# A nanobody at the strand edge of a FeoA protein

An exposed β-strand offers backbone hydrogen bonds to almost any sequence, so a binder must find its specificity in the surrounding side chains. On this FeoA family protein from Methanoplanus, those belonged to a helical surface mixing greasy and acidic groups, and to several basic residues along the strand. All structures and outcomes here are computational predictions, and no experiment has tested the estimated effects on binding.

Target: MNSYLICELKRGDKGRVTEVKKYTEELGSMGISPGSHFKVLTKDPESGPVKLLVDKGRSRVLIKKEIAENVLVIKD

Starting nanobody: QVQLQESGGGLVQAGGSLRLSCAASGSKFRINNAGWYRQAPGKQRELVAAIKSDGSTKYANSVKGRFTISRDNAANTVYLQMNSLKPEDTAVYYCNVEFTLLDLAIFYYWGQGTQVTVSS

A model of the two together, with the target as the first chain:
């Protein structure tokens, strides 16, 4: 089972969060914590921001590179 | 875990009033920008009213003069006062709120929806 940084994914990828290395409490309170499901909605790999669908579709989040490189995931 | 608690929906006769509330809890983040959307059966979800962090507002033409969006930052709550309700206002109303984590993340969060039914 391969682990990825969320910034390594591409549009349409789905998976689950395995670890949040920074801002753990803040991101967890917003539905990004170990076990959370996500889908990558948009991504600009050169500029960094990743837009995700999380919390069973209740939340869309735009995260910058600093966060995206500290969220570990597995792909479905 | 953040929660949005929507309240104030229900059944009302035409010409009546309702006040919707959307309160954010379970997070230390304050609401930045927010809005109310509605979806009638067979239609796409549409913006009804929006309020920015600076207090500026925007309304759909169909509700101008009848609906007022407002906010209470201390209570982390957004309101929609709906006056002079018409049967065509019947829909599920959703709040959508924006939270920010510094300059690093923006969260766009939807409520679960509250039914508003306006009878003639």

Numbering is sequential along each chain. The nanobody's CDR3 paired with the backbone of target Arg58, Arg60, Leu62 and Lys64, while CDR1 met target Glu26 and Met30. Each mutant was compared with the template, the best design up to that point. All changes were in the nanobody.

## 1. Thr100Lys and Ile106Trp

In CDR3, Thr100 had no lasting contact, and Ile106 bonded backbone to backbone with target Leu62. The mutant ranked better and became the template. Trp106 kept that bond and lay against target Leu62 and Lys64, plausibly burying more nonpolar surface. Lys100 found no partner, though its contribution could not be separated.

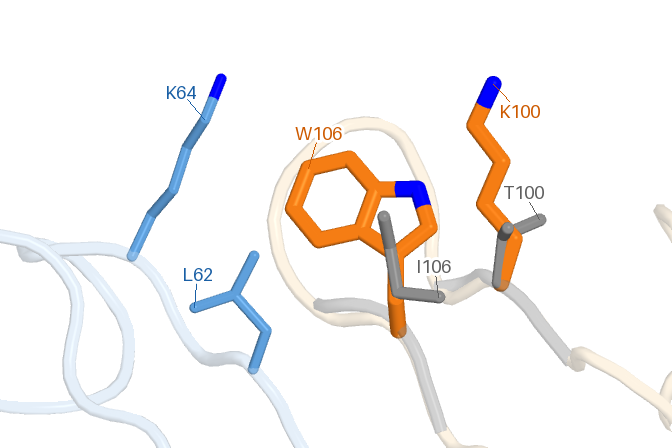
Ile106Trp and Thr100Lys with target Leu62 and Lys64; close-ups show old side chains in gray, new ones in orange and target residues in blue. The close-ups each come from a single predicted structure, whose polar contacts are dashed; the text follows the consensus of the predictions, so the two can differ.

## 2. Phe29Tyr, Leu102Tyr, Leu104Ala and Ala105Arg

Phe29 rested on target Glu26 and Met30, Leu102 on target Tyr23, Leu104 on target Tyr23, Glu66 and Ile67, and Ala105 on target Ile63. This combination ranked far worse. It could not be placed reliably, leaving its contacts unknown. Shrinking Leu104 or putting a charge against Ile63 may have disrupted nonpolar packing.

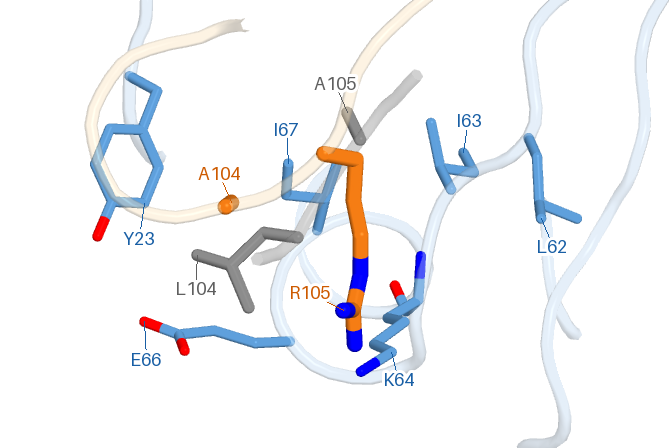
Leu104Ala and Ala105Arg, overlaid on the template's pose, near target Tyr23, Ile63 and Ile67.

## 3. Arg30Pro and Tyr109Thr

Arg30, in CDR1, had no stable partner; Tyr109 touched target Met30 and Ser59 and hydrogen-bonded to the Met30 backbone. The pair ranked better and was carried forward. Thr109 hydrogen-bonded to target Ser59, and the nanobody's Gln1 and Val2 regained bonds to target Asp55 and Ser29 lost in mutant 1. Perhaps the smaller residue let the N-terminus settle, or Pro30 stiffened CDR1 without touching the target.

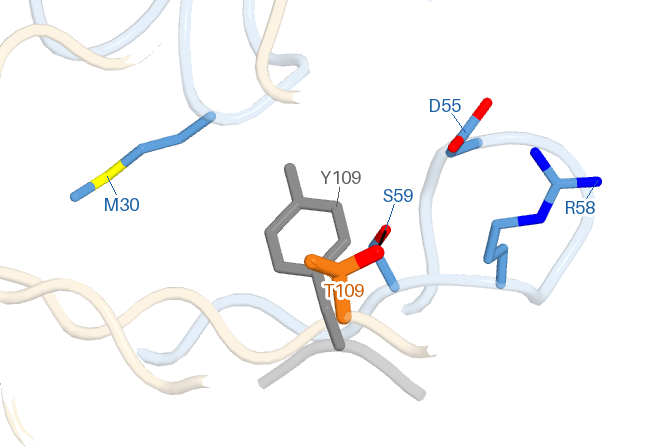
Tyr109Thr beside target Met30, Asp55 and Ser59.

## 4. Lys28Ile, Trp106Val, Tyr108Ser and Thr109Tyr

Lys28 lay against target Glu25 and Glu26, and Trp106 against target Leu62 and Lys64. Tyr108 paired with the backbone of target Arg60, and Thr109 bonded to target Ser59. The result ranked worse. Ile28 touched target Glu26 and Ser29, Ser108 added a bond to Ser59, and Val106 kept only its backbone bond. Tyr109 reached target Met30, Asp55 and Arg58, possibly displacing the N-terminus, which lost its recovered bonds.

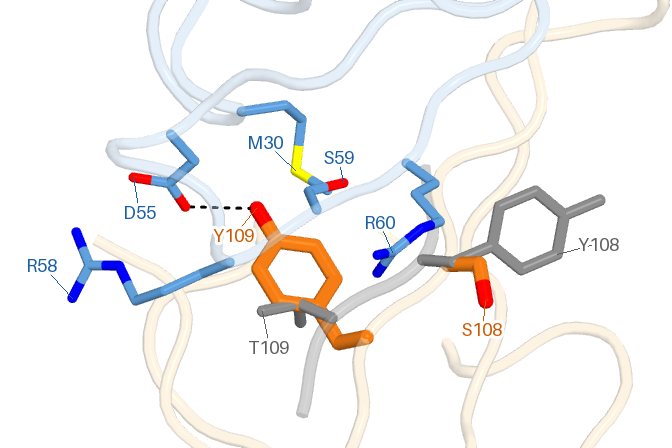
Thr109Tyr and Tyr108Ser near target Asp55, Ser59 and Arg60.

## 5. Leu104Arg and Tyr108Arg

Leu104 sat among target Tyr23, Glu66 and Ile67, whereas Tyr108 used only its backbone. With these arginines the design ranked worse. Arg104 formed a salt bridge with Glu66 but left Tyr23, as did the nanobody's Leu101. An exposed ion pair probably repaid little of that lost packing, and Arg108 put positive charge near target Arg60.

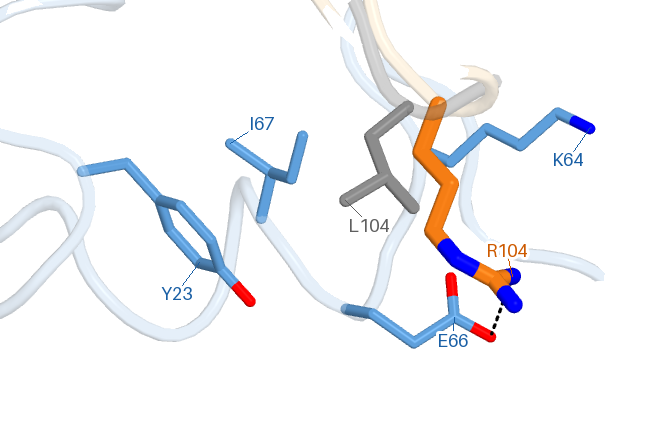
Leu104Arg among target Tyr23, Lys64, Glu66 and Ile67.

## 6. Gly26Asp and Tyr108Glu

Gly26, in CDR1, grazed target Ser29, and Tyr108 held the backbone of target Arg60. The mutant ranked far worse. Although Glu108 made a salt bridge with Arg60, Leu101 and Leu102 both left target Tyr23. Asp26 gained nothing and may have strained a loop suited to glycine.

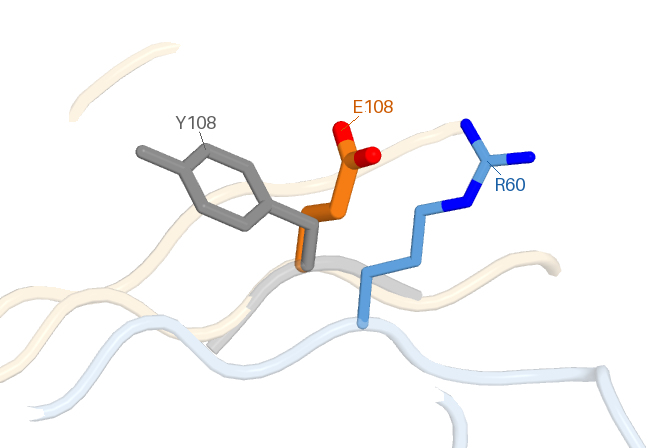
Tyr108Glu beside target Arg60.

## 7. Leu101Ile, Leu102Gly, Tyr108Ser and Thr109Tyr

Both leucines leaned on target Tyr23, Leu101 also on target Glu26; Tyr108 and Thr109 bonded to target Arg60 and Ser59, respectively. These changes ranked far worse. Ile101 retained only Glu26 and Gly102 lost contact, so uncovering Tyr23 was a likely cost. Ser108 preserved the strand pairing, while Tyr109 again coincided with lost N-terminal bonds.

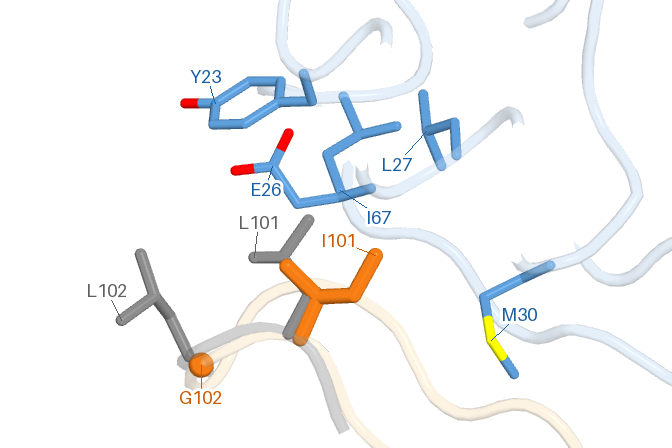
Leu101Ile and Leu102Gly near target Tyr23, Glu26 and Leu27.

## 8. Gly26Asn and Thr109Lys

Gly26 lightly brushed target Ser29, and Thr109 bonded to target Ser59. Replacing them gave a design that ranked worse. Lys109 kept the bond and added a salt bridge to target Asp55, but nearby target Arg58 may have repelled it. Asn26 had no lasting contact.

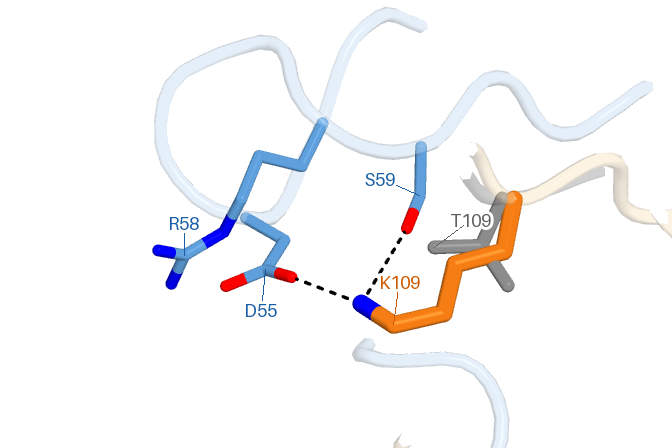
Thr109Lys among target Asp55, Arg58 and Ser59.

## 9. Trp106Thr and Thr109Tyr

Trp106 covered target Leu62 and Lys64, while Thr109 bonded to target Ser59. This pair ranked worse. Thr106 kept just the backbone bond, and Tyr109 lay against target Met30 and Ser59 as the N-terminal bonds disappeared. Either loss could have mattered.

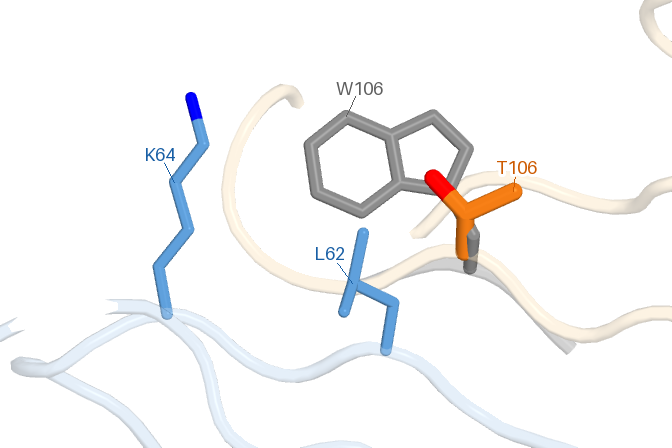
Trp106Thr beside target Leu62 and Lys64.

## 10. Lys28Leu, Trp106Ile, Phe107Leu and Tyr108Ser

Lys28 touched target Glu25 and Glu26, Trp106 target Leu62 and Lys64, and Phe107 target Met30, Ser59 and Val61. Tyr108 paired with target Arg60. The mutant ranked better, and all its changes entered the template. Leu28 additionally reached target Ser29, Leu107 touched only Met30, and Ile106 and Ser108 made just backbone bonds. The thinner contacts did not explain the gain; leucine may simply have fitted more easily at 28 or 107.

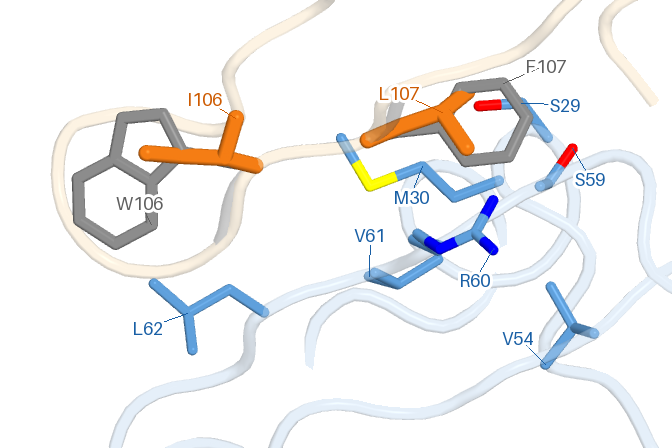
Phe107Leu and Trp106Ile near target Met30, Val61 and Leu62.

## 11. Gly26Ser, Leu28Ile, Phe99Ile and Leu107Phe

Gly26 skimmed target Ser29, and Leu28 spanned target Glu25, Glu26 and Ser29. Phe99 brushed target Met30, on which Leu107 rested. Together the changes ranked worse. Ser26 and Ile28 lost Ser29, and Ile99 remained peripheral. Phe107 regained target Ser59 and Val61, but Leu101 left target Leu27, suggesting a shift in CDR3.

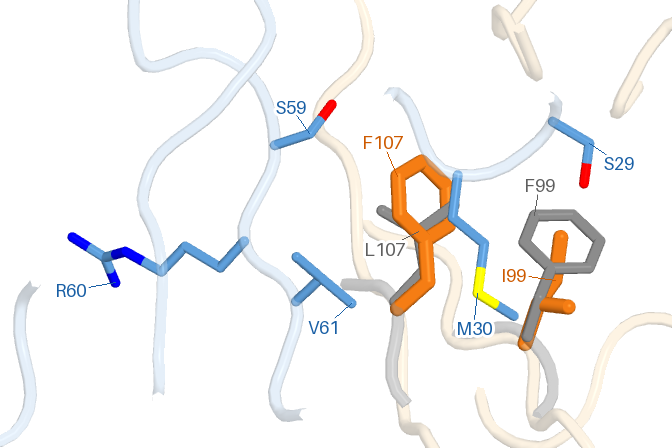
Leu107Phe and Phe99Ile near target Met30, Ser59 and Val61.

## 12. Leu107Ile and Thr109Ser

Leu107 met target Met30, and Thr109 both touched and hydrogen-bonded to target Ser59. Despite their similar chemistry, the replacements ranked worse. Ile107 extended to target Ser59 and Val61, while Ser109 kept the bond without the packing. The loss of threonine's methyl group or isoleucine's different branching could have been responsible.

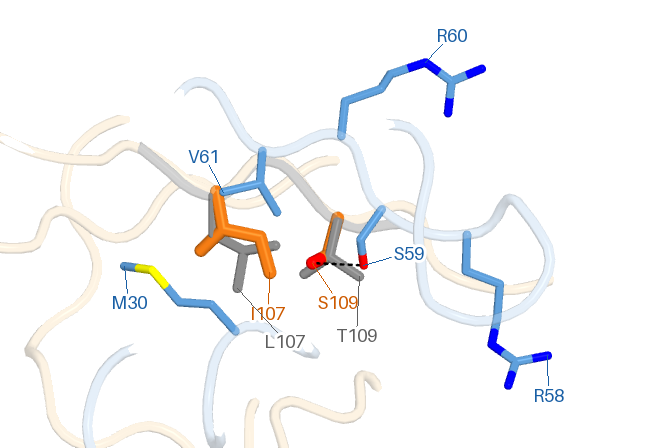
Leu107Ile and Thr109Ser near target Met30, Ser59 and Val61.

## 13. Leu28Ser, Phe29Leu, Leu101Ile and Thr109Tyr

Leu28 and Phe29 covered the target helix from Glu25 to Met30, Leu101 touched target Tyr23, Glu26 and Leu27, and Thr109 held target Ser59. This mutant ranked far worse. Ser28 scarcely reached the helix, a plausible cost. Leu29 and Ile101 kept their partners, Ile101 added target Ile67, and Tyr109 bonded to target Asp55 and Arg58, evidently without compensating.

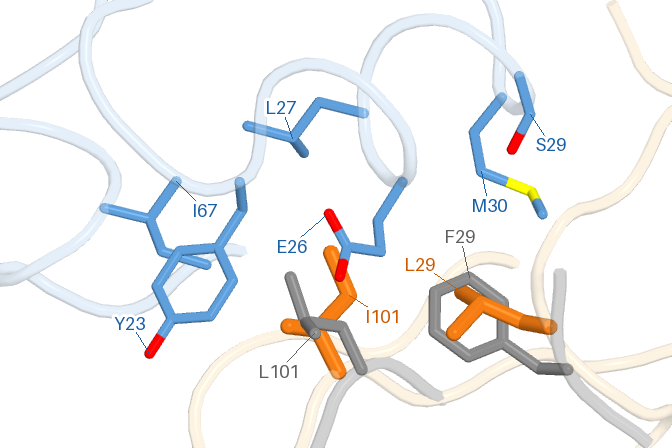
Leu101Ile and Phe29Leu near target Tyr23, Glu26 and Met30.

## 14. Leu107Tyr and Thr109Ser

Leu107 lay against target Met30, and Thr109 against target Ser59. The design ranked worse. Tyr107 added target Val61 and a hydrogen bond to Ser59, while Ser109 again lost threonine's packing. Sharing Ser109 with mutant 12 made that change a suspect, though it was never tested alone.

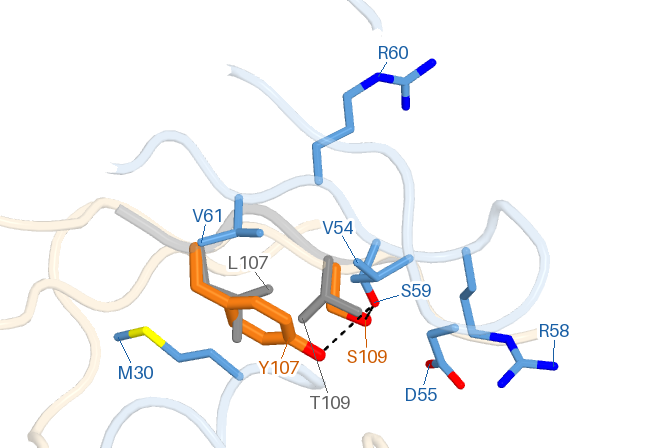
Leu107Tyr and Thr109Ser near target Met30, Ser59 and Val61.

## 15. Lys100Asn, Asp103Glu, Leu104Gly and Ile106Leu

Lys100 grazed target Met30, and Asp103 made a backbone hydrogen bond with target Lys64. Leu104 nestled against target Tyr23, Glu66 and Ile67, and Ile106 paired with target Leu62. The combination ranked worse. Leu106 gained packing against Leu62, but Asn100 lost contact, Glu103 lost its bond, and Gly104 kept only backbone pairing. Removing the leucine at 104 probably loosened the fit, since Leu101 also left Tyr23 and Phe29 left the helix.

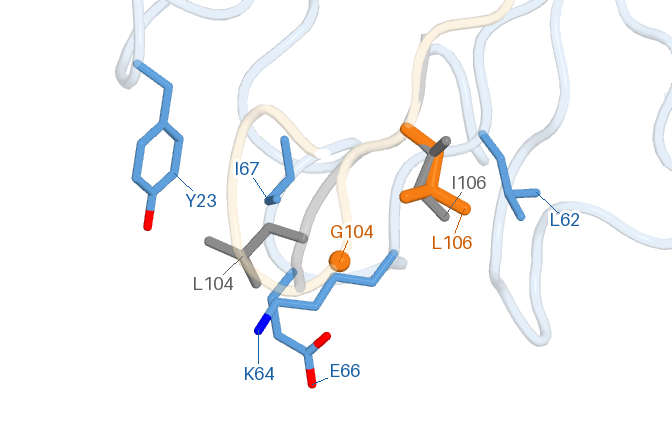
Leu104Gly and Ile106Leu near target Tyr23, Leu62 and Ile67.

## 16. Lys100Ile and Leu107Met

Lys100 only brushed target Met30, whereas Leu107 sat against it. The ranking was essentially unchanged, so the template stayed. Ile100 remained marginal, and Met107 touched Met30 and target Val61, suggesting that another flexible, nonpolar chain could serve here.

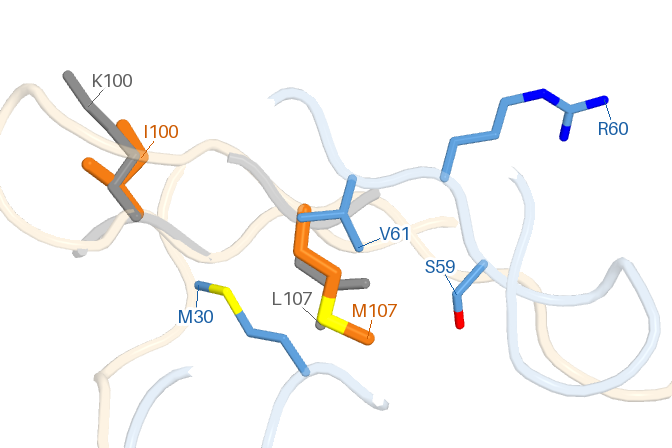
Leu107Met and Lys100Ile near target Met30 and Val61.

## What this target wants from a binder

Mutant 10 was the best overall, ranking far better than the start with a confidently predicted interface. It carried Lys28Leu, Arg30Pro, Thr100Lys, Phe107Leu, Tyr108Ser and Tyr109Thr.

Final nanobody: QVQLQESGGGLVQAGGSLRLSCAASGSLFPINNAGWYRQAPGKQRELVAAIKSDGSTKYANSVKGRFTISRDNAANTVYLQMNSLKPEDTAVYYCNVEFKLLDLAILSTWGQGTQVTVSS

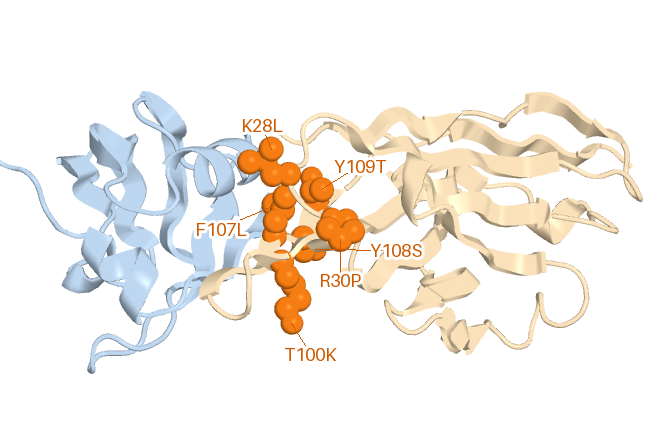
The final complex, with the target in pale blue, the nanobody in pale orange and side chains differing from the start as orange spheres.

The predictions favored backbone pairing from nanobody positions 104, 106, 108 and 110 to the target's strand edge, with isoleucine at 106 and serine at 108 sufficing. They favored leucines at 101, 102 and 104 around target Tyr23, Ala105 against target Ile63, and Leu28 and Phe29 along the helix. Position 107 suited leucine or methionine against target Met30, and 109 suited threonine beside target Ser59.

The modeled results argued against replacing the nanobody's Gly26, trimming its leucine cluster, putting tyrosine at 109, or trading packing for salt bridges. Because changes always came in groups, these preferences remain inferences about predicted binding.